# A minibinder on the helical face of a DUF4442 protein

The binder covered a largely hydrophobic surface near the N-terminus of a DUF4442 domain-containing protein from Sphingobacterium, made up of helical segments and the adjoining loops and strands. The structures and binding effects described here were all predicted by computation, not measured.

Target sequence: MRYSPLALTWLLRVYPPFLFQGIWVKKISPGFKGAEVKIYKTLFNINTNKTLFGGTIFAAADPIFPILLDQYLQMTGFKKTVAWLKSSTIEFKKPGKTSLSYKVELPDQLLSECTEAIRSRGKIVKNFSLEIKDRYDELCAVVRCETYIRDLNFTFPPRNREAGQ

Starting binder, 88 residues: SDLEEFSFDLSEAQFEALYGQGEGASPELAAFLEKARRELAAGKKRVRLEVIILLDEGRAILRITFYDAEGKPVKESVLEGPAEEILN

Backbone model:
């Protein structure tokens, strides 16, 4: 289902996993070509050292590339798509002692390549990364995201079930 | 396609979480949420948040309906204006 960037922003702001973990979508860029997300410290997302839980930091990053790509593709003409995080790694560089944030941008060239690959092959796996920084602009985490995207209307070749083919 | 409309039923806890995160919101949105928080603190039990986007006009309506302990709608607050100014 296709949403405007502002609608998507509000759907994510009230999405319970974001809402209760202190994750605030600041902005979804026009054309779904980027996002800015903030992670605020709350009484419910800090450890005894008053730093952000690693699980919260990951939760903020988990859905962003699948959501942006899915909405971008639907905006450009694919009527039914799905996207999800296939696998991911997170490296914690520093404790999250302040609120954290990240910005992501999807360059036009990358979006064109993804669109063509989906149009011709019906699905793609694409790797993205993002950097999560504190209020002093110091790197706190790096997240690598292996993202799966599929056009549900694409007709894939039948699988061969016969021996010796 | 010309209109997007969403309705969210929020408990006191859910609204307090939203309000606490509104620190990153525009001045108009932040002021609206602050007024709504004061209404909720005055004894209301839950809210319905409606986000209405008029895509052709670039305008939006943000409506909060407050409910008492018996589940009756007792007050409404509305913020209306250019979508980018009031929803960010």
């Amino acid at each position: 289902m296709r949403y405007s960037p502002l609608a998507l922003t509000w759907l994510l702001r009230v999405y319970p996993p974001f809402l209760f973990q202190g994750i605030w979508v600041k902005k979804i860029s026009p054309g779904f070509k980027g996002a800015e997300v903030k992670i605020y410290k709350t009484l419910f997302n800090i450890n005894t050292n008053k730093t952000l839980f690693g699980g919260t930091i990951f939760a903020a990053a988990d859905p962003i590339f699948p959501i942006l790509l899915d909405q971008y593709l639907q905006m450009t003409g694919f009527k039914k798509t799905v996207a999800w995080l296939k696998s991911s790694t997170i490296e914690f560089k520093k404790p999250g002692k302040t609120s954290l944030s990240y910005k992501v941008e999807l360059p036009d060239q990358l979006l064109s390549e993804c669109t063509e690959a989906i149009r011709s092959r019906g699905k793609i796996v694409k790797n993205f990364s993002l950097e999560i920084k504190d209020r002093y602009d110091e790197l706190c985490a790096v997240v690598r995201c292996e993202t799966y995207i599929r056009d549900l209307n694409f007709t894939f070749p039948p699988r061969n079930r016969e021996a010796g083919q | 396609s010309d209109l997007e409309e969403f309705s969210f039923d929020l408990s006191e806890a859910q609204f307090e979480a939203l309000y606490g995160q509104g620190e990153g919101a525009s001045p108009e949105l932040a002021a609206f949420l602050e007024k709504a928080r004061r209404e909720l603190a005055a004894g209301k039990k839950r809210v319905r948040l409606e986000v209405i986007i008029l895509l052709d006009e670039g305008r939006a309506i943000l409506r909060i309906t407050f409910y008492d302990a018996e589940g009756k709608p007792v007050k409404e607050s509305v913020l209306e204006g250019p979508a980018e100014e009031i929803l960010n």

## The binder's sheet and the target's helices

Trial 1 put proline in place of Leu49, which rested on the target's Trp10, and glutamine in place of Leu55, which grazed the target's Ser4. Against the running best, still the starting design, predicted binding was far weaker. Gln55 hydrogen-bonded to the Ser4 backbone, but Pro49 made no steady contact and the binder's Glu4 lost its hold on Ser4. Proline lacks a backbone NH and may have disrupted its strand.

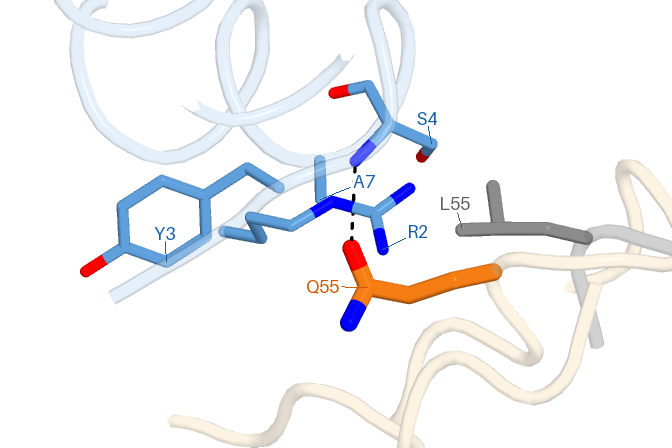
Glutamine (orange) in place of Leu55 (gray), near target Arg2, Tyr3, Ser4 and Ala7 (blue), with the old binder laid onto the new pose. In every panel, a dashed line is a polar contact in that particular model; the description keeps to bonds found in a majority of the models.

Trial 2 examined glutamine in place of Phe6, which lay against target Tyr3, Ala7 and Leu11, and methionine in place of Leu87, which covered target Leu6 and Trp10 and made backbone hydrogen bonds to Trp10 and Arg13. Modelled binding was diminished. Gln6 touched only Ala7, hydrogen-bonding to its backbone, and Met87 lost the bond to Trp10. Either substitution could have been responsible.

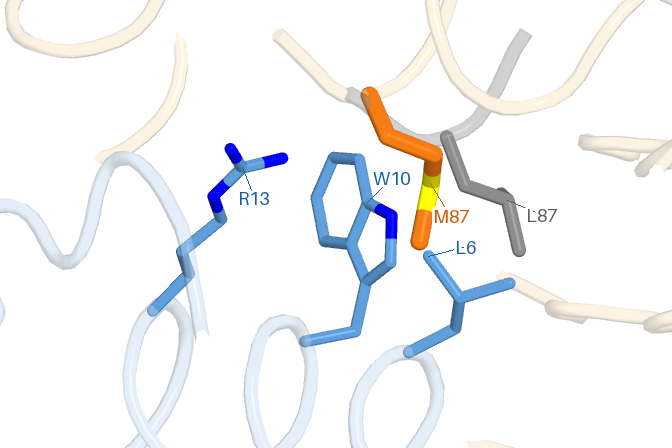
Methionine in place of Leu87, beside target Leu6, Trp10 and Arg13.

Trial 3 introduced leucine in place of Phe8, which contacted target Leu11 and Val14, and aspartate in place of Ala13, which brushed target Phe20. The pair was a setback for predicted binding. Leu8 reached only Val14, while Asp13 still brushed Phe20. Reduced hydrophobic cover, or a charge beside an aromatic ring, could explain the loss.

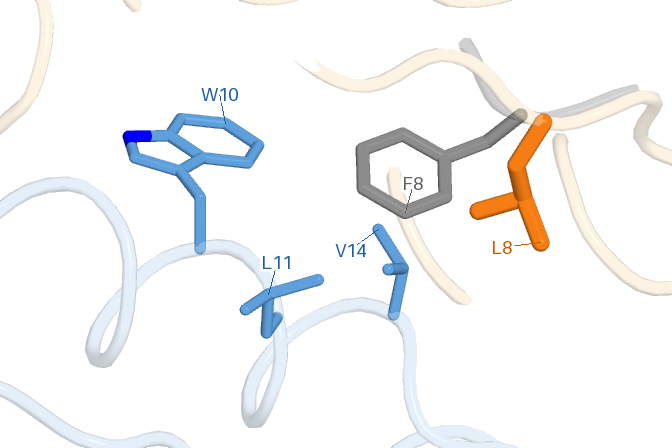
Leucine in place of Phe8, with target Trp10, Leu11 and Val14.

Trial 4 placed glutamate in place of Gln14, which leaned on target Leu19 and Phe20, and lysine in place of Ile53, which sat against target Leu6 and Ala7. Under these substitutions, computed affinity moved sharply downward, and the complex could not be modelled reliably. Both brought charge to hydrophobic patches, where shedding water was probably costly.

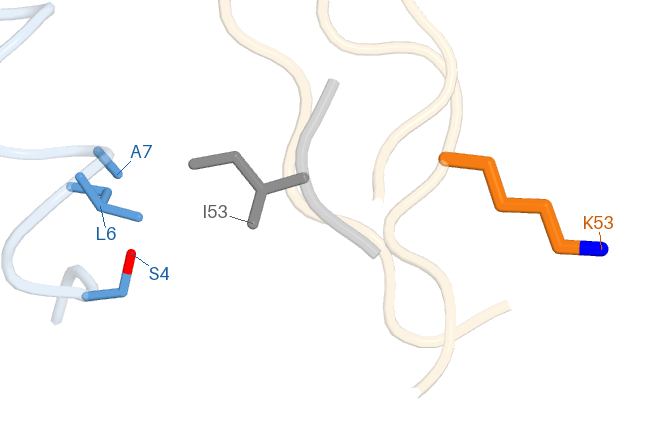
Lysine in place of Ile53, near target Ser4, Leu6 and Ala7, with the variant laid onto the earlier design's pose.

## The rim and the binder's first strand

Trial 5 tried alanine in place of Gly20, which had no steady contact, and aspartate in place of Gly24, which skimmed target Lys26 and Tyr40. Compared with the running best, predicted binding was stronger, and both were kept. Asp24 formed a salt bridge with target Lys38 and a hydrogen bond to Tyr40, the likeliest source of the gain. Ala20 stayed clear of the target but may have steadied its helix.

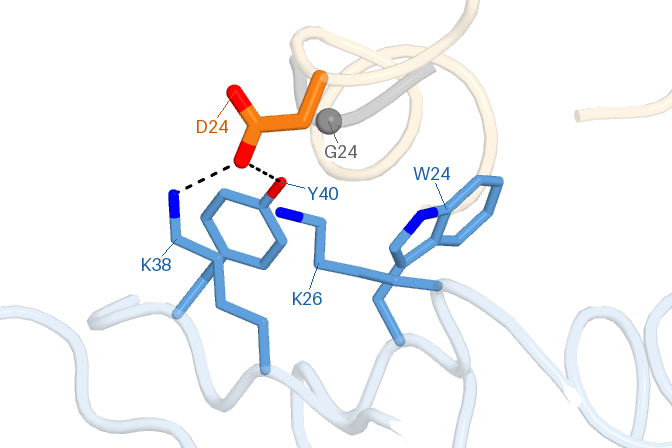
Aspartate in place of Gly24, among target Trp24, Lys26, Lys38 and Tyr40.

Trial 6 examined leucine in place of Phe6, on the target's Tyr3, Ala7 and Leu11, and histidine in place of Leu55, at the fringe of target Ser4. Modelled binding was enhanced, making this the running best. Both new residues kept the old partners. Elsewhere, the binder's Glu4 reached target Ala7, and its Asn88 gained a backbone hydrogen bond to target Arg13. A subtle reseating was possible, but the contacts did not single out either substitution.

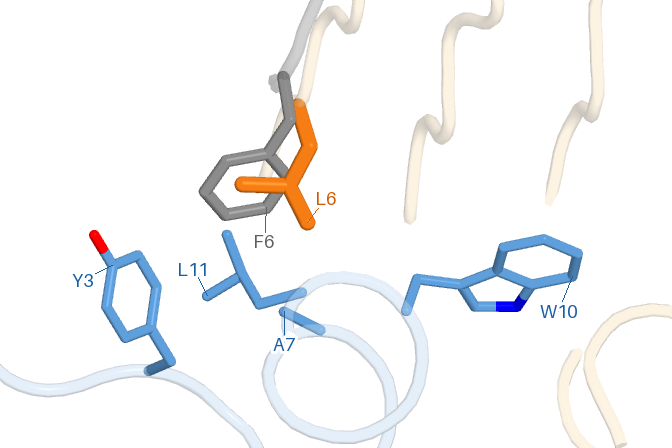
Leucine in place of Phe6, facing target Tyr3, Ala7, Trp10 and Leu11.

Trial 7 introduced phenylalanine in place of Glu4, which hydrogen-bonded to target Ser4, and asparagine in place of Asp24, the partner of target Lys38. They were a setback for computed binding. Phe4 settled on target Tyr3, Ala7 and Leu11, while the binder's Leu6 lost Tyr3 and Ala7. Asn24 hydrogen-bonded to target Tyr40 but made no salt bridge. The ring apparently duplicated existing packing while useful polar bonds disappeared.

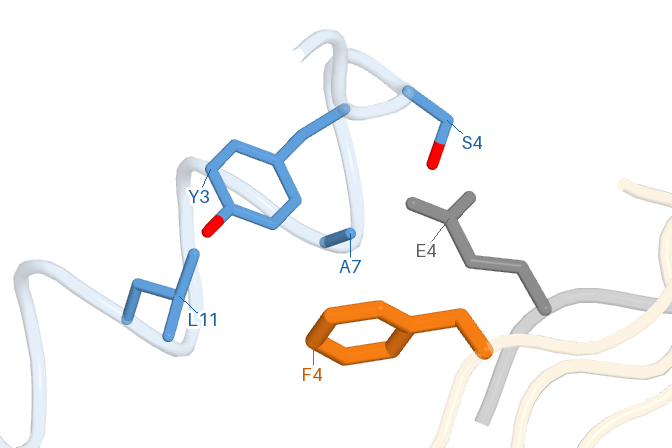
Phenylalanine in place of Glu4, with target Tyr3, Ser4, Ala7 and Leu11.

Trial 8 used arginine in place of Glu5 and alanine in place of Pro73, neither of which steadily touched the target. Predicted affinity hardly moved, and the running best stood. The new residues also stayed off the interface, probably explaining why even a charge reversal was tolerated.

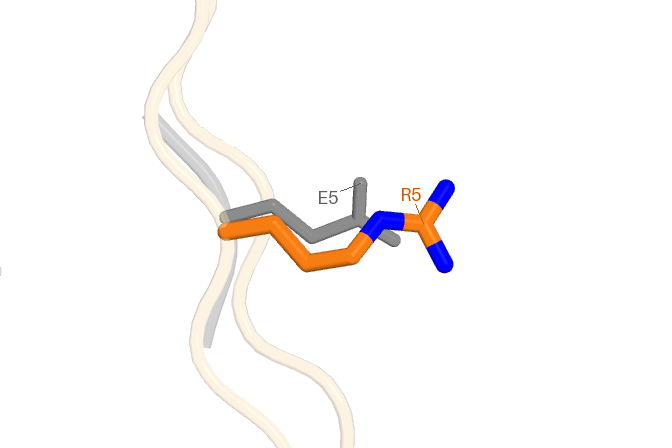
Arginine in place of Glu5, with no target residue close enough to draw.

## Beside the target's Trp24

Trial 9 put phenylalanine in place of Gln21 and phenylalanine in place of Leu49, a neighbor of target Trp10. Gln21 had hydrogen-bonded to the target backbone at Leu19 and Ile23 and contacted Gly22, Trp24 and Tyr40. Against the running best, modelled binding was weaker. Phe21 touched all those residues without the hydrogen bonds, and Phe49 stayed on Trp10. Unsatisfied backbone groups or crowding near Trp10 may have been the cost.

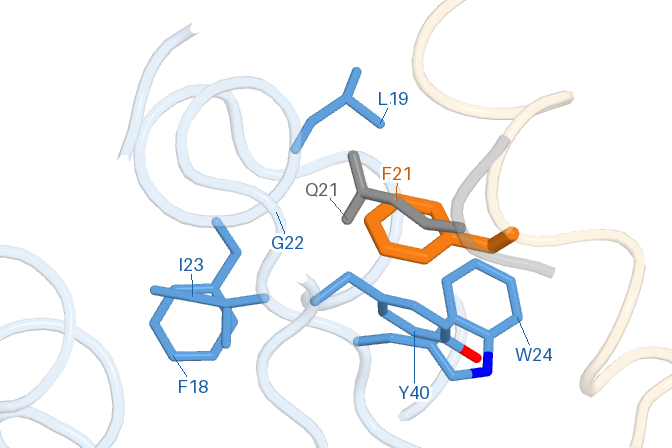
Phenylalanine in place of Gln21, near target Leu19, Gly22, Ile23, Trp24 and Tyr40.

Trial 10 examined asparagine in place of Gln21, alone at that same backbone-binding site. Predicted binding was enhanced, and this became the running best. Asn21 kept the bond to target Leu19 and the packing on Gly22 and Trp24, but gave up Ile23 and Tyr40. The binder's Ala17 now reached target Phe20, and its Leu18 reached Arg13, suggesting that the shorter amide let the helix sit more snugly.

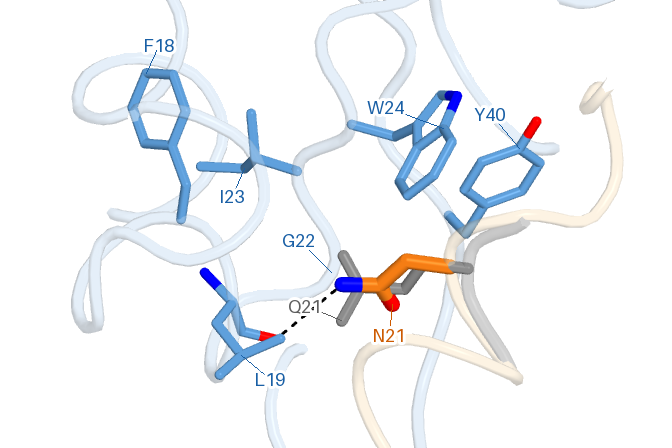
Asparagine in place of Gln21, near target Leu19, Gly22, Ile23, Trp24 and Tyr40.

Trial 11 introduced isoleucine in place of Asn21, bonded to target Leu19, and tyrosine in place of Leu87, on target Leu6 and Trp10. The combination was a setback for expected binding. Ile21 packed without hydrogen-bonding, Tyr87 lost the backbone bond to Trp10, and the binder's Leu18 left target Trp10 and Arg13. As in trial 9, a nonpolar residue seemed ill suited to position 21, though neither trial isolated it.

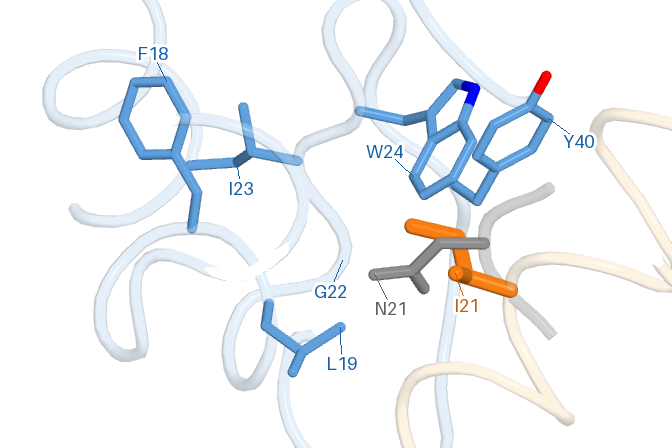
Isoleucine in place of Asn21, near target Leu19, Gly22, Trp24 and Tyr40.

## Around the target's Trp10

Trial 12 tried glutamine in place of the binder's Leu6, which covered target Tyr3, Ala7 and Leu11. Computed affinity stayed about level, and leucine was retained. Gln6 touched only Ala7, its hydrogen bond to that backbone perhaps offsetting the lost packing. This cast suspicion on Met87 in trial 2, although the surrounding design differed.

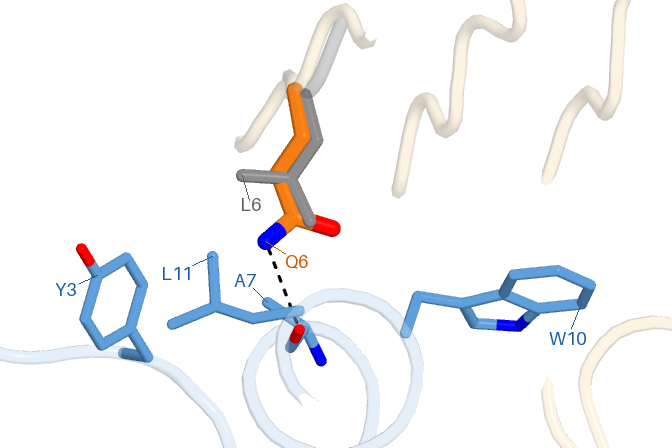
Glutamine in place of binder Leu6, facing target Tyr3, Ala7, Trp10 and Leu11.

Trial 13 put isoleucine in place of Leu87, on target Leu6 and Trp10, and isoleucine in place of Asn88, which grazed target Leu6, Arg13 and Lys26. Predicted binding was equivalent to the running best, which stood. Ile87 preserved the packing and the backbone bonds to Trp10 and Arg13, while Ile88 remained peripheral. A branched aliphatic residue seemed sufficient at position 87.

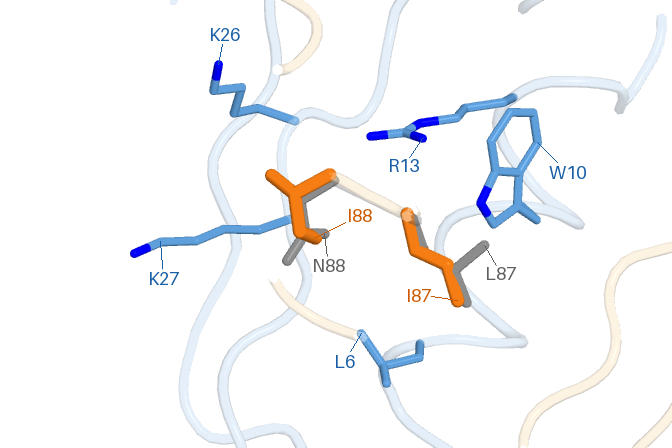
Isoleucines in place of Leu87 and Asn88, with target Leu6, Trp10, Arg13, Lys26 and Lys27.

Trial 14 examined alanine in place of Gly22, which skimmed target Trp24, and tyrosine in place of Leu29, which abutted target Trp10. Modelled binding was diminished. Ala22 packed against Trp24 and Tyr29 against Trp10, but the binder's Leu18 lost Trp10 and Arg13. The added bulk may have nudged it aside.

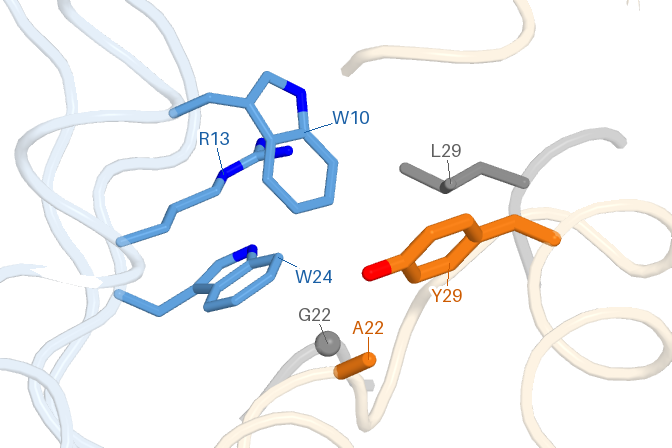
Tyrosine in place of Leu29 and alanine in place of Gly22, with target Trp10, Arg13 and Trp24.

Trial 15 introduced valine in place of Glu4, the hydrogen-bond partner of target Ser4, and tryptophan in place of Leu29, beside target Trp10. They were a large setback for predicted binding. Val4 made no steady contact, and although Trp29 touched Trp10, the binder's Leu18 again lost target Arg13. Missing hydrogen bonds and crowding could both have contributed.

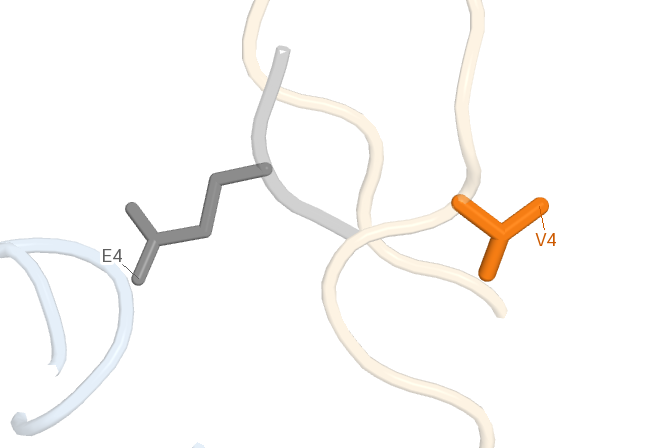
Valine in place of Glu4, with the old binder laid onto the new pose and no target residue close enough to draw.

## The whole interface

The best design came from trial 10, carrying Leu6, Ala20, Asn21, Asp24 and His55. It had a confidently modelled interface and was predicted to bind far better than the start.

Final binder: SDLEELSFDLSEAQFEALYANGEDASPELAAFLEKARRELAAGKKRVRLEVIILHDEGRAILRITFYDAEGKPVKESVLEGPAEEILN

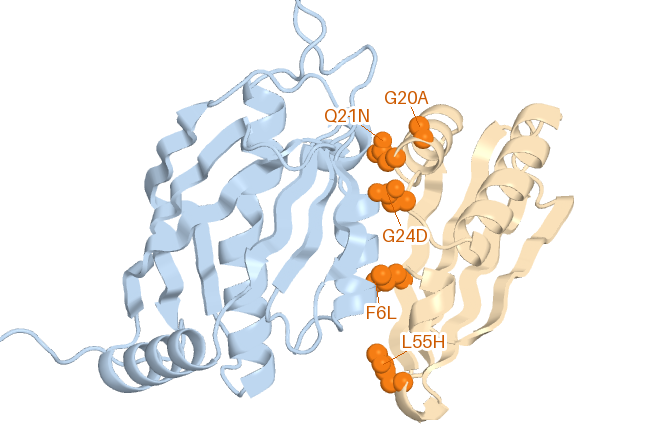
The final complex, with the target pale blue, the binder pale orange and the side chains that differ from the start as orange spheres.

The predictions favored an aliphatic cradle for the target's Trp10, built from binder Leu18, Leu29, Leu49, Val51 and leucine or isoleucine at 87. Binder Ile53 covered target Leu6 and Ala7, Phe8 covered Leu11 and Val14, and Gln14 and Ala17 met Leu19 and Phe20. Binder position 6 accepted leucine or glutamine.

Around this core they favored polar partners: binder Glu4 for target Ser4, a short amide at 21 for the target's Leu19 backbone, and aspartate at 24 for target Lys38 and Tyr40. They argued against charges on the hydrophobic patches, proline at 49, aromatic rings at 29, 49 or 87, and nonpolar residues at 4 or 21, although each of those warnings came from paired substitutions.